# Antibody recognition of a hydrophobic site on an SRPBCC family protein

A site rich in leucine, proline and phenylalanine poses a problem of shape: such side chains offer no hydrogen-bonding partners, so a binder must distinguish them largely by fit. The site studied here spanned loops, strands and helical residues of an SRPBCC family protein from Gammaproteobacteria, and the binder was an antibody Fv. All structures and binding effects were computed, and none was measured.

Target sequence: MFAAKIERVIDKPIQDVFRLLSDHANYTDYPGVERAELLEEGTNERNGKGALRVIGAGPLEFVERITAFERPFRMDYHIESAKPFHIEHTKGEIKLIQQGSGTKVVWETAGYFTLPILGPLFDRLLQAKIGSAFGGILKGIANK

Starting Fv: VH: EVKLQESGPSLVKPSQTLSLTCSVTGDSISRNFWSWIRQFPGNRLEYMGFVFSVGLLYYNPSLKSRISITRDTSKNQYYLDLNSVTTEDTAVYYCANGNLEYWGQGTTVTVSS VL: DIELTQSPATLSVTPGNSVSISCRASQSVANERGISFLFWYQQKSHESPRLLIKYASILESGIPSRFSGSGSGTDFTLSINSVETEDLAVYFCQQGQYDPPTFGGGTKLEIK

Predicted starting complex, target first:
């Protein structure tokens, strides 16, 4: 099982940080993200609850549904499918907290690959990479 | 149907580098991860490692810094390099897909003076 | 490393009879959801290993139904009902829960 919790304080207003985090189709602005596409619009907002996105990171591709959307405080997502491997995604949560003139972001993910032989090993390798990947995205947002 | 075929020398001298190639047909190596396994005299199997992409690979700790697994997507091949071999590295070497569903035929490598 | 101990090392059977092969892990190979990452392979003479059983009990596609697997945690069994002459092989268990992945020492099935 992989699990990660990444926290960062970003020196930007909470509304701006949330807008950037929810800007699904422009995630290619960040290091390591090679594909970003909005496949389905959300129910009340284009990028809100019910939106379906594709995020490509190197050889991996994730199709993710936005499952909660509480502007500007919370966005939850669920990985519905991944390529080339199957994944069971058990947690995908992004929470924002006003902190002075800045914003604290808490990004949590958990799940596991269902590979017959090497799922647990691949989970452990991915866990080592998640902090760097999410940290890179949050750093990119901070520098916009 | 995925097919894997090992190639490389059958005899390597101690202290040299053992270098093997796995040629893959029926799938693109960029869409999966790919393994090396070896089988010693007496049937003992050892999982050596896999490659998926640059920065997403695994090596058995028993092989430490002696092992390198690389790939060339333009040739649809991946490779094993094992440095500083000894007679204890004499084995049949298999390539296989990441789920170990498809195995090559194996290639026997003898390490001897 | 997780040690997988297979027993017996060798067994001999008359076609039509059934056999069981044991694999014992030095610690549980189940994940957090209780799924045992334990796999069984068949290796015939001069061939590469062939996957038979996944997750202790799930038959791989194309494998005859006379093969079955059972067990959880540390104790696992491969069963072959009504053994056929083509089942002459060495059988290996393998765990994928812990780094490194490891194999059992093998069980040779001989046919009378």
């Amino acid at each position: 099982m992989f699990a990660a919790k990444i926290e960062r304080v970003i020196d930007k207003p909470i509304q701006d940080v949330f807008r950037l985090l929810s800007d699904h189709a422009n995630y290619t602005d960040y290091p390591g993200v090679e594909r970003a596409e909005l496949l389905e619009e959300g129910t009340n907002e284009r990028n809100g609850k019910g939106a379906l996105r594709v995020i490509g990171a190197g050889p991996l591709e994730f199709v993710e549904r936005i499952t909660a959307f509480e502007r500007p405080f919370r966005m939850d997502y669920h990985i519905e499918s991944a390529k080339p491997f199957h994944i069971e995604h058990t947690k995908g949560e992004i929470k924002l907290i006003q902190q002075g003139s800045g914003t604290k972001v808490v990004w949590e993910t958990a799940g596991y690959f269902t590979l017959p032989i090497l799922g647990p090993l691949f989970d452990r390798l991915l866990q080592a990479k998640i902090g760097s990947a999410f940290g890179g995205i949050l750093k990119g947002i901070a520098n916009k | 149907e995925v097919k894997l075929q090992e190639s490389g020398p059958s005899l390597v001298k101690p202290s040299q580098t053992l270098s093997l190639t796995c040629s893959v047909t029926g799938d693109s190596i960029s869409r999966n991860f790919w393994s090396w396994i070896r089988q010693f005299p007496g049937n003992r199997l050892e999982y050596m490692g896999f490659v998926f992409s640059v920065g997403l690979l695994y090596y058995n700790p028993s092989l430490k810094s002696r092992i390198s697994i690389t790939r060339d997507t333009s040739k649809n091949q991946y490779y094993l390099d094992l440095n500083s071999v000894t007679t204890e590295d004499t084995a049949v070497y298999y390539c296989a897909n990441g789920n170990l569903e498809y195995w090559g035929q194996g290639t026997t490598v003898t390490v001897s003076s | 490393d997780i040690e997988l101990t297979q027993s017996p090392a060798t067994l001999s059977v008359t076609p039509g009879n059934s056999v069981s092969i044991s694999c014992r892990a030095s610690q549980s190979v189940a994940n957090e959801r209780g799924i045992s990452f334990l796999f069984w392979y068949q290796q015939k003479s001069h061939e590469s290993p062939r996957l038979l059983i996944k997750y202790a009990s799930i038959l791989e596609s194309g494998i005859p139904s006379r093969f079955s697997g059972s067990g959880s945690g540390t104790d696992f069994t491969l069963s072959i009902n009504s053994v056929e002459t083509e089942d002459l092989a060495v059988y290996f268990c393998q765990q994928g829960q812990y780094d490194p992945p490891t194999f059992g020492g093998g069980t040779k099935l001989e046919i009378k």

Residues were numbered sequentially along each chain, without an antibody numbering scheme. Each mutant was made from, and compared with, the best design so far, termed the parent.

## Mutant 1

By the model's reckoning, heavy-chain F33Q with L100R gave a far weaker binder than the parent. In CDR-H1, F33 had lain against target F85, L115 and L118, while L100 in CDR-H3 had met target I117. The mutant could not be placed reliably, but polar and charged groups probably suited these nonpolar partners poorly.

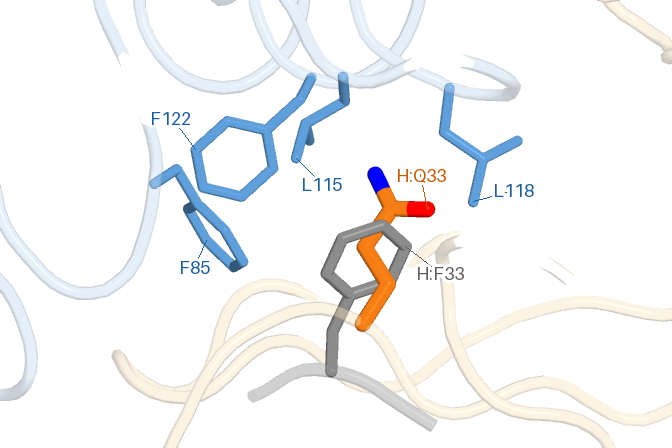
Heavy-chain F33Q, overlaid on the parent's pose near target F85, L115, L118 and F122, with the old side chain gray, the new one orange and target residues blue. Dashes in these pictures mark polar contacts in a single prediction; the text goes by what most predictions agree on, which may be fewer bonds.

## Mutant 2

The predicted effect of heavy-chain S35R with Y58F on affinity was severely detrimental. S35 in CDR-H1 had only grazed target L118, and Y58 in CDR-H2 had rested on target L121. No dependable pose emerged. A bulky cation beside leucine seemed a likelier cause than the lost hydroxyl of Y58, although neither was tested alone.

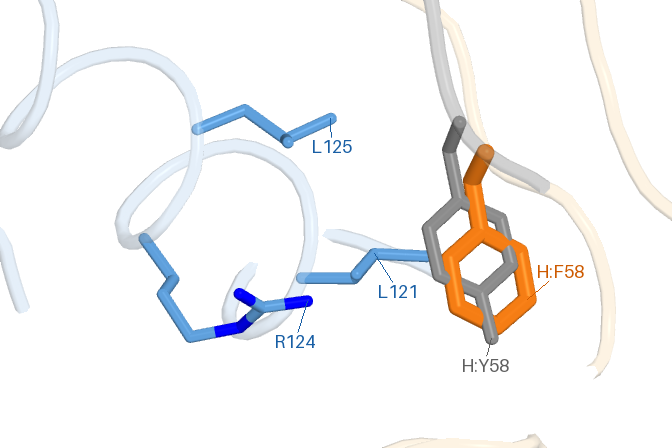
Heavy-chain Y58F beside target L121, R124 and L125.

## Mutant 3

Heavy-chain F52L with N99S left modelled binding essentially flat. F52 in CDR-H2 had touched target P59, L60, P84, F85 and F122; leucine reached only P59 and F85. Serine in CDR-H3 kept the contact with target P116. Hydrogen bonds to target K129 and Y112 disappeared, perhaps offset by new light-chain packing on target Y112, T114 and I117. The parent was retained.

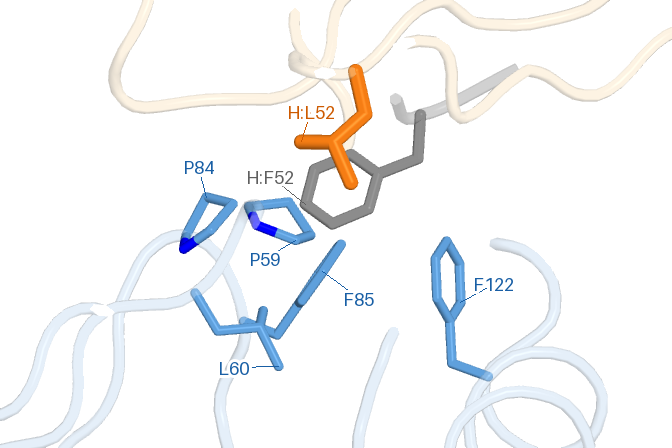
Heavy-chain F52L among target P59, L60, P84, F85 and F122.

## Mutant 4

Predicted affinity stayed about the same with heavy-chain F33I, F52L and N99S. Isoleucine kept target F85 and L118 and exchanged L115 for F122, which heavy-chain L52 now also reached. Comparison with mutant 3 suggested that a branched aliphatic side chain could replace the ring at position 33. None of these mutations was kept at this stage.

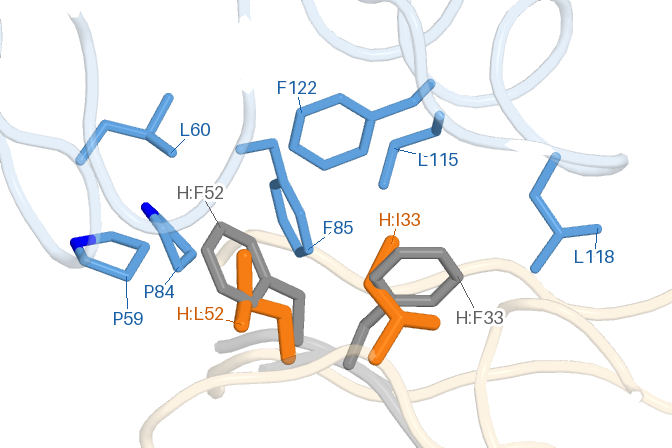
Heavy-chain F52L and F33I near target P59, F85, L118 and F122.

## Mutant 5

Carrying heavy-chain F50I and L57I, the modelled complex appeared less stable than the parent's. Within CDR-H2, F50 had packed against target L118, L121, F122 and L125, whereas L57 had merely brushed L125. The new pose was uncertain, but isoleucine may have been too small to cover that helical surface from position 50.

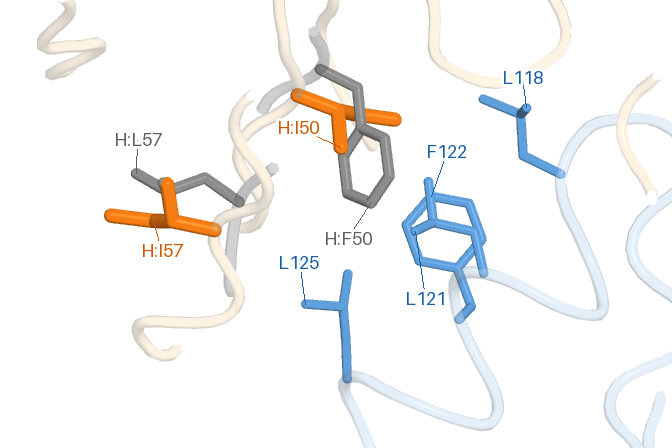
Heavy-chain F50I and L57I facing target L118, L121, F122 and L125.

## Mutant 6

The model judged the heavy-chain S35T and F52W mutant a weaker binder. Both mutations added bulk, the first near target L118 and the second where phenylalanine already met target P59, L60, P84, F85 and F122. Crowding was plausible, though there was no reliable structure to confirm it.

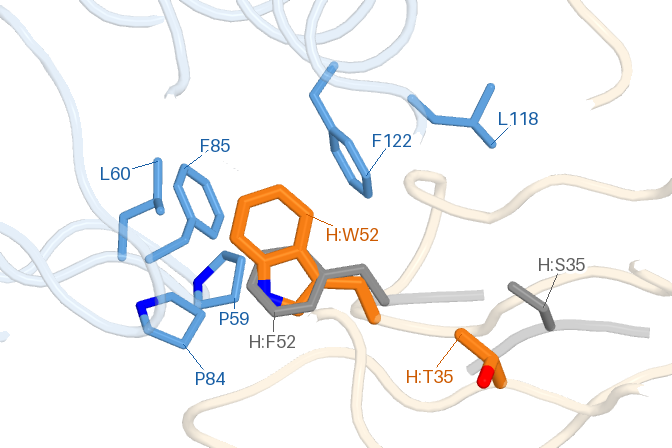
Heavy-chain F52W and S35T near target P59, F85, L118 and F122.

## Mutant 7

Heavy-chain N32L with Y58V had a detrimental effect on computed affinity. N32 in CDR-H1 had contacted target F85, and Y58 target L121. Valine may have fallen short of the latter, but the pose was unresolved and either mutation could have been responsible.

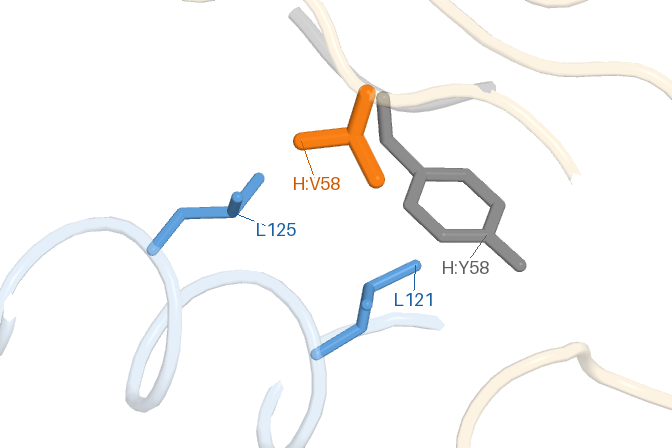
Heavy-chain Y58V, overlaid on the parent's pose beside target L121 and L125.

## Mutant 8

Heavy-chain F33I with light-chain D99L brought predicted binding down. D99 in CDR-L3 had lain against target L121, an apparently natural partner for leucine, yet no credible pose resulted. Because F33I had been tolerated in mutant 4, suspicion fell on D99L, for reasons the contacts did not reveal.

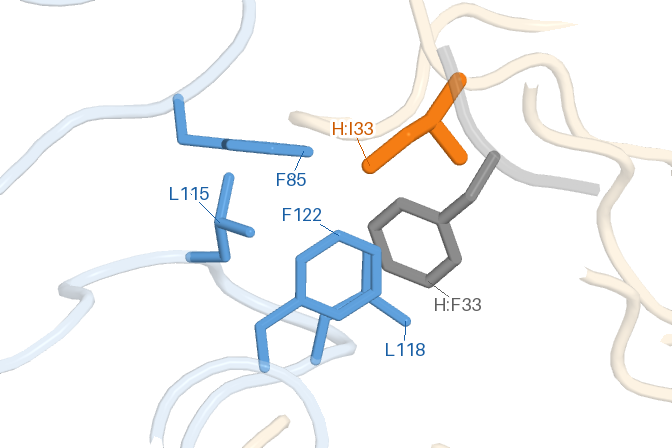
Heavy-chain F33I near target F85, L115, L118 and F122.

## Mutant 9

Predicted affinity fell with heavy-chain F50I, G55Q and G98V. The F50 ring was again removed from the target helix. G55 in CDR-H2 had formed a backbone hydrogen bond to target K129, and G98 in CDR-H3 had skimmed target I117 and L118. Replacing glycines can strain or crowd a loop, but the uncertain pose left the cause open.

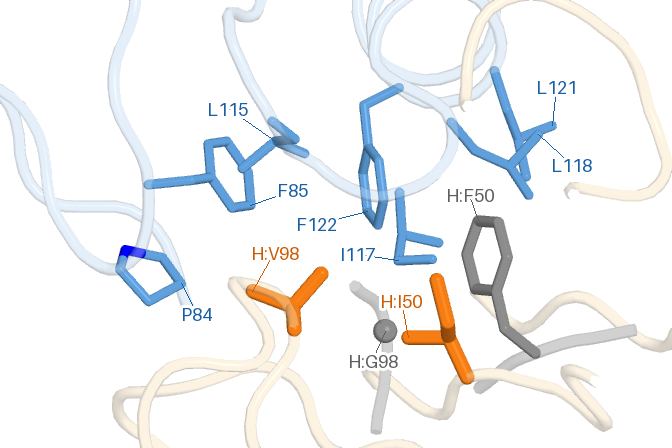
Heavy-chain F50I and G98V near target I117, L118, L121 and F122.

## Mutant 10

With heavy-chain F33I and L57I and light-chain F37W, the modelled complex appeared more stable. In CDR-L1, F37 had touched target P116 and P120; the larger indole extended this to L115, I117 and G119. Heavy-chain I33 met target F85 and F122, while I57 remained marginal to target L125. Broader coverage by tryptophan was the likeliest explanation, though it was not isolated. This mutant became the parent.

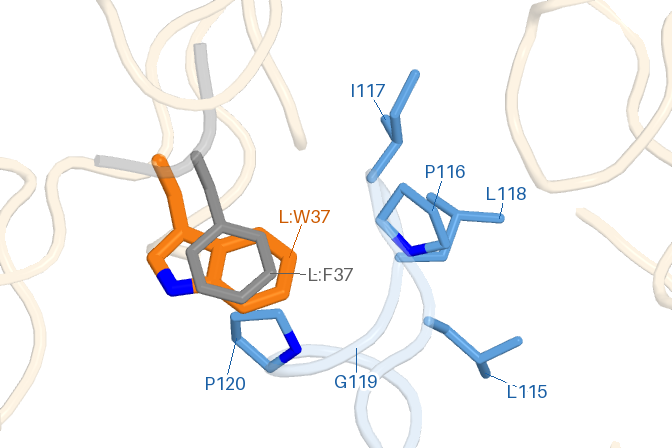
Light-chain F37W against target residues L115 to P120.

## Mutant 11

By the model's estimate, heavy-chain I33L, F52N and L56F produced a much weaker binder. I33 and F52 had shared target F85 and F122, and L56 in CDR-H2 had met target L125 and K129. No trustworthy pose was found. A small amide amid nonpolar residues at position 52 was the most evident chemical mismatch.

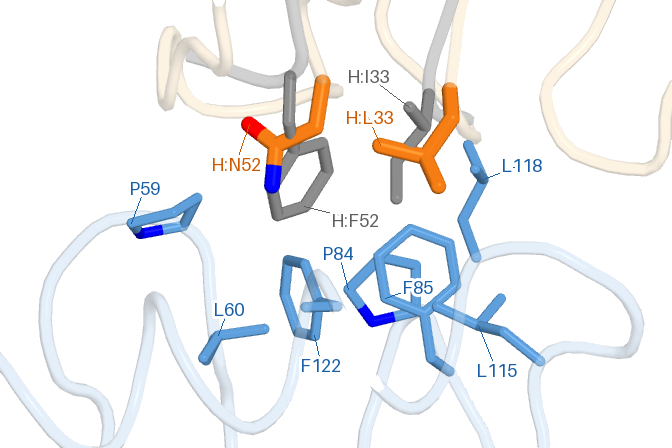
Heavy-chain F52N and I33L, overlaid on the parent's pose near target P59, F85 and F122.

## Mutant 12

The expected effect of heavy-chain Y58I with light-chain R33A and G96I was strongly detrimental. Y58 had covered target L121, R33 in CDR-L1 had hydrogen-bonded to target Y112, and G96 in CDR-L3 had lightly touched target I117 and P120. Without a settled pose, lost contacts could not be distinguished from crowding at the former glycine.

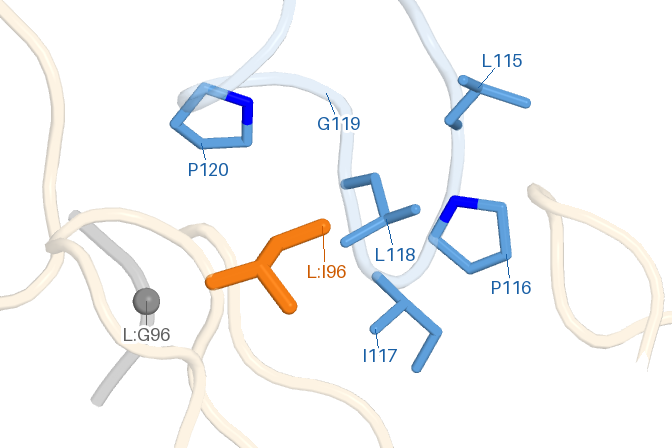
Light-chain G96I near target I117 and P120.

## Mutant 13

Heavy-chain F52W with light-chain D99W and P101W sent predicted binding sharply down. Both CDR-L3 residues had contacted target L121, and F52 had occupied the patch around target F85. Three indoles may have overfilled these spaces, although the mutant's placement was unreliable.

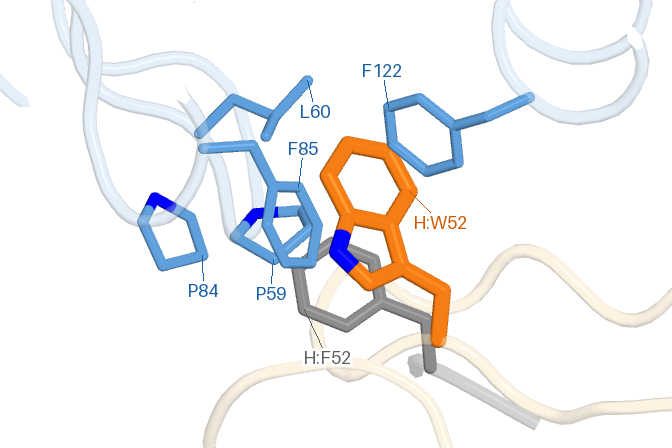
Heavy-chain F52W, overlaid on the parent's pose among target P59, L60, P84, F85 and F122.

## Mutant 14

Computed affinity dropped with heavy-chain F52Y and light-chain Y55F. Y52 gained a hydrogen bond to the backbone of target P59 but lost L60 and F122. In CDR-L2, F55 lacked the hydroxyl that had bonded to the backbone of target P116, and touched T114 instead. The pose shifted, and heavy-chain F50 lost target L118 and L125. The new bond and some fresh packing apparently did not repay these losses.

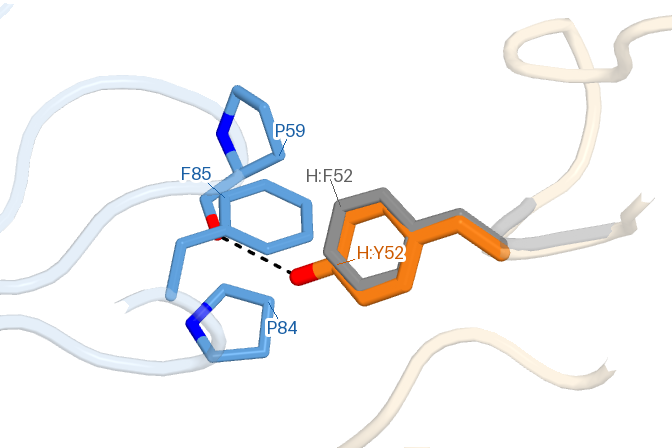
Heavy-chain F52Y near target P59, P84 and F85, with the parent overlaid on the mutant's pose.

## Mutant 15

Bearing heavy-chain G55D and light-chain A30I, the complex was predicted to be more stable. D55 preserved the backbone hydrogen bond to target K129 and may have added charge attraction, although no salt bridge was seen. I30 in CDR-L1, like alanine, made no persistent contact, and light-chain R33 lost its hydrogen bond to target Y112. Both mutations were carried forward.

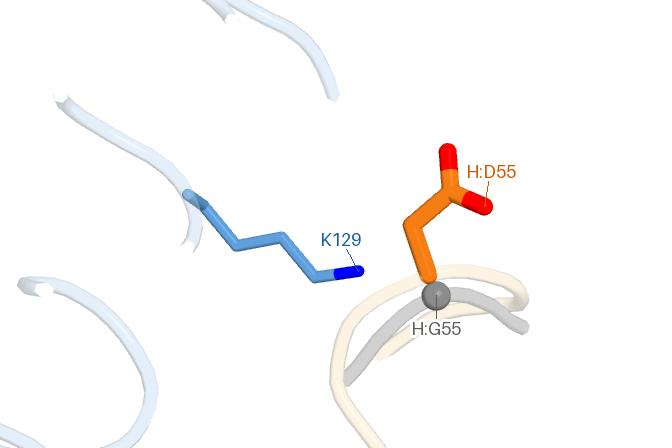
Heavy-chain G55D beside target K129.

## Mutant 16

The model rated heavy-chain S28D with light-chain P101L a stronger binder. Position 28 in CDR-H1 stayed clear of the target, and L101 met target L121 as proline had. Heavy-chain L56 gained target P59, but heavy-chain F50 and light-chain D99 lost target L121, and light-chain W37 lost target P116. These contacts did not account for the gain. The mutant became the parent.

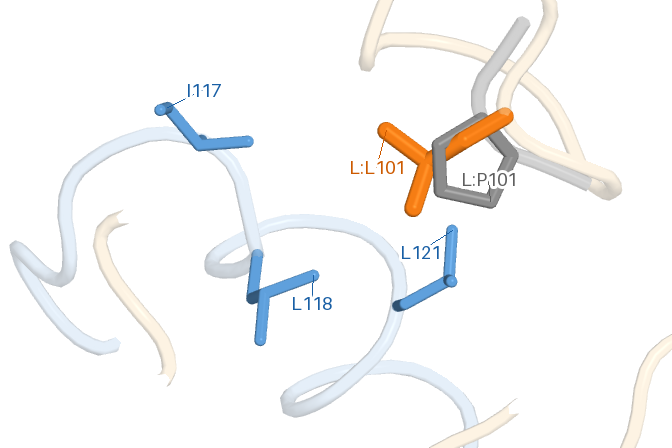
Light-chain P101L near target I117, L118 and L121.

## Mutant 17

Essentially no effect on affinity was predicted for heavy-chain N99D with light-chain N31D and W37F. Heavy-chain D99 extended from target P116 to L115 and I117 and hydrogen-bonded to the backbone of I117 and L118. Light-chain F37 kept target P120 but lost I117 and G119, while position 31 remained without steady contact. Gains and losses may have cancelled, and the parent stood.

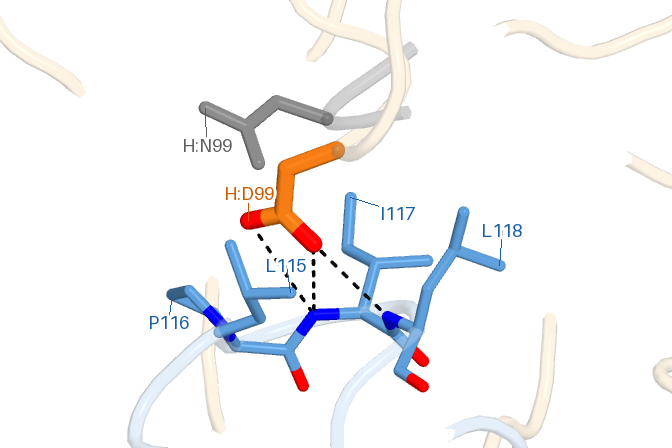
Heavy-chain N99D beside target L115, P116, I117 and L118.

## The resulting design and the preferences of the site

Mutant 16 was the best overall, with a confidently modelled interface and far better predicted binding than the starting Fv. It carried heavy-chain S28D, F33I, G55D and L57I and light-chain A30I, F37W and P101L.

Final Fv: VH: EVKLQESGPSLVKPSQTLSLTCSVTGDDISRNIWSWIRQFPGNRLEYMGFVFSVDLIYYNPSLKSRISITRDTSKNQYYLDLNSVTTEDTAVYYCANGNLEYWGQGTTVTVSS VL: DIELTQSPATLSVTPGNSVSISCRASQSVINERGISWLFWYQQKSHESPRLLIKYASILESGIPSRFSGSGSGTDFTLSINSVETEDLAVYFCQQGQYDPLTFGGGTKLEIK

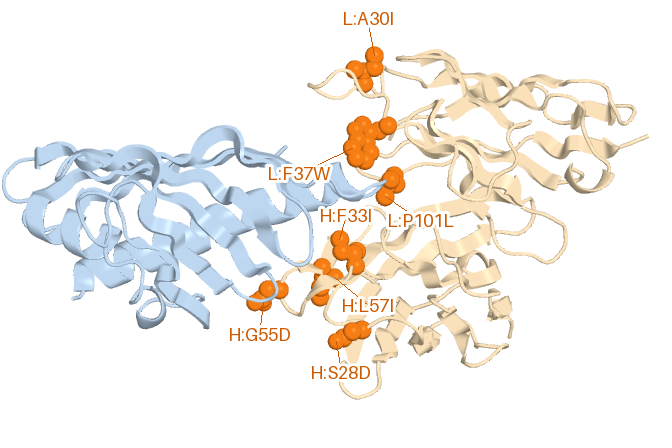
The final complex, with the target pale blue, the binder pale orange and side chains differing from the start as orange spheres.

The predictions favored a nonpolar core: heavy-chain F50 against target L118, F122 and L125, phenylalanine at heavy-chain 52 (leucine was tolerated) against target P59 and F85, and isoleucine or phenylalanine at heavy-chain 33. Heavy-chain L100 and light-chain W37 covered target I117, while heavy-chain Y58 and light-chain L101 met target L121. Acidic residues were accommodated at heavy-chain 55, beside target K129, and at heavy-chain 99, beside the backbone of target I117 and L118.

They disfavored designs with polar side chains at heavy-chain 33, 52 or 100, aliphatic replacements at heavy-chain 50 or 58, or added bulk at heavy-chain 35, 52 or 98 or light-chain 96 or 99. Since mutations always came in combination, these assignments remained inferences, but together they pointed to closely fitted hydrophobic side chains with polar groups placed near polar partners.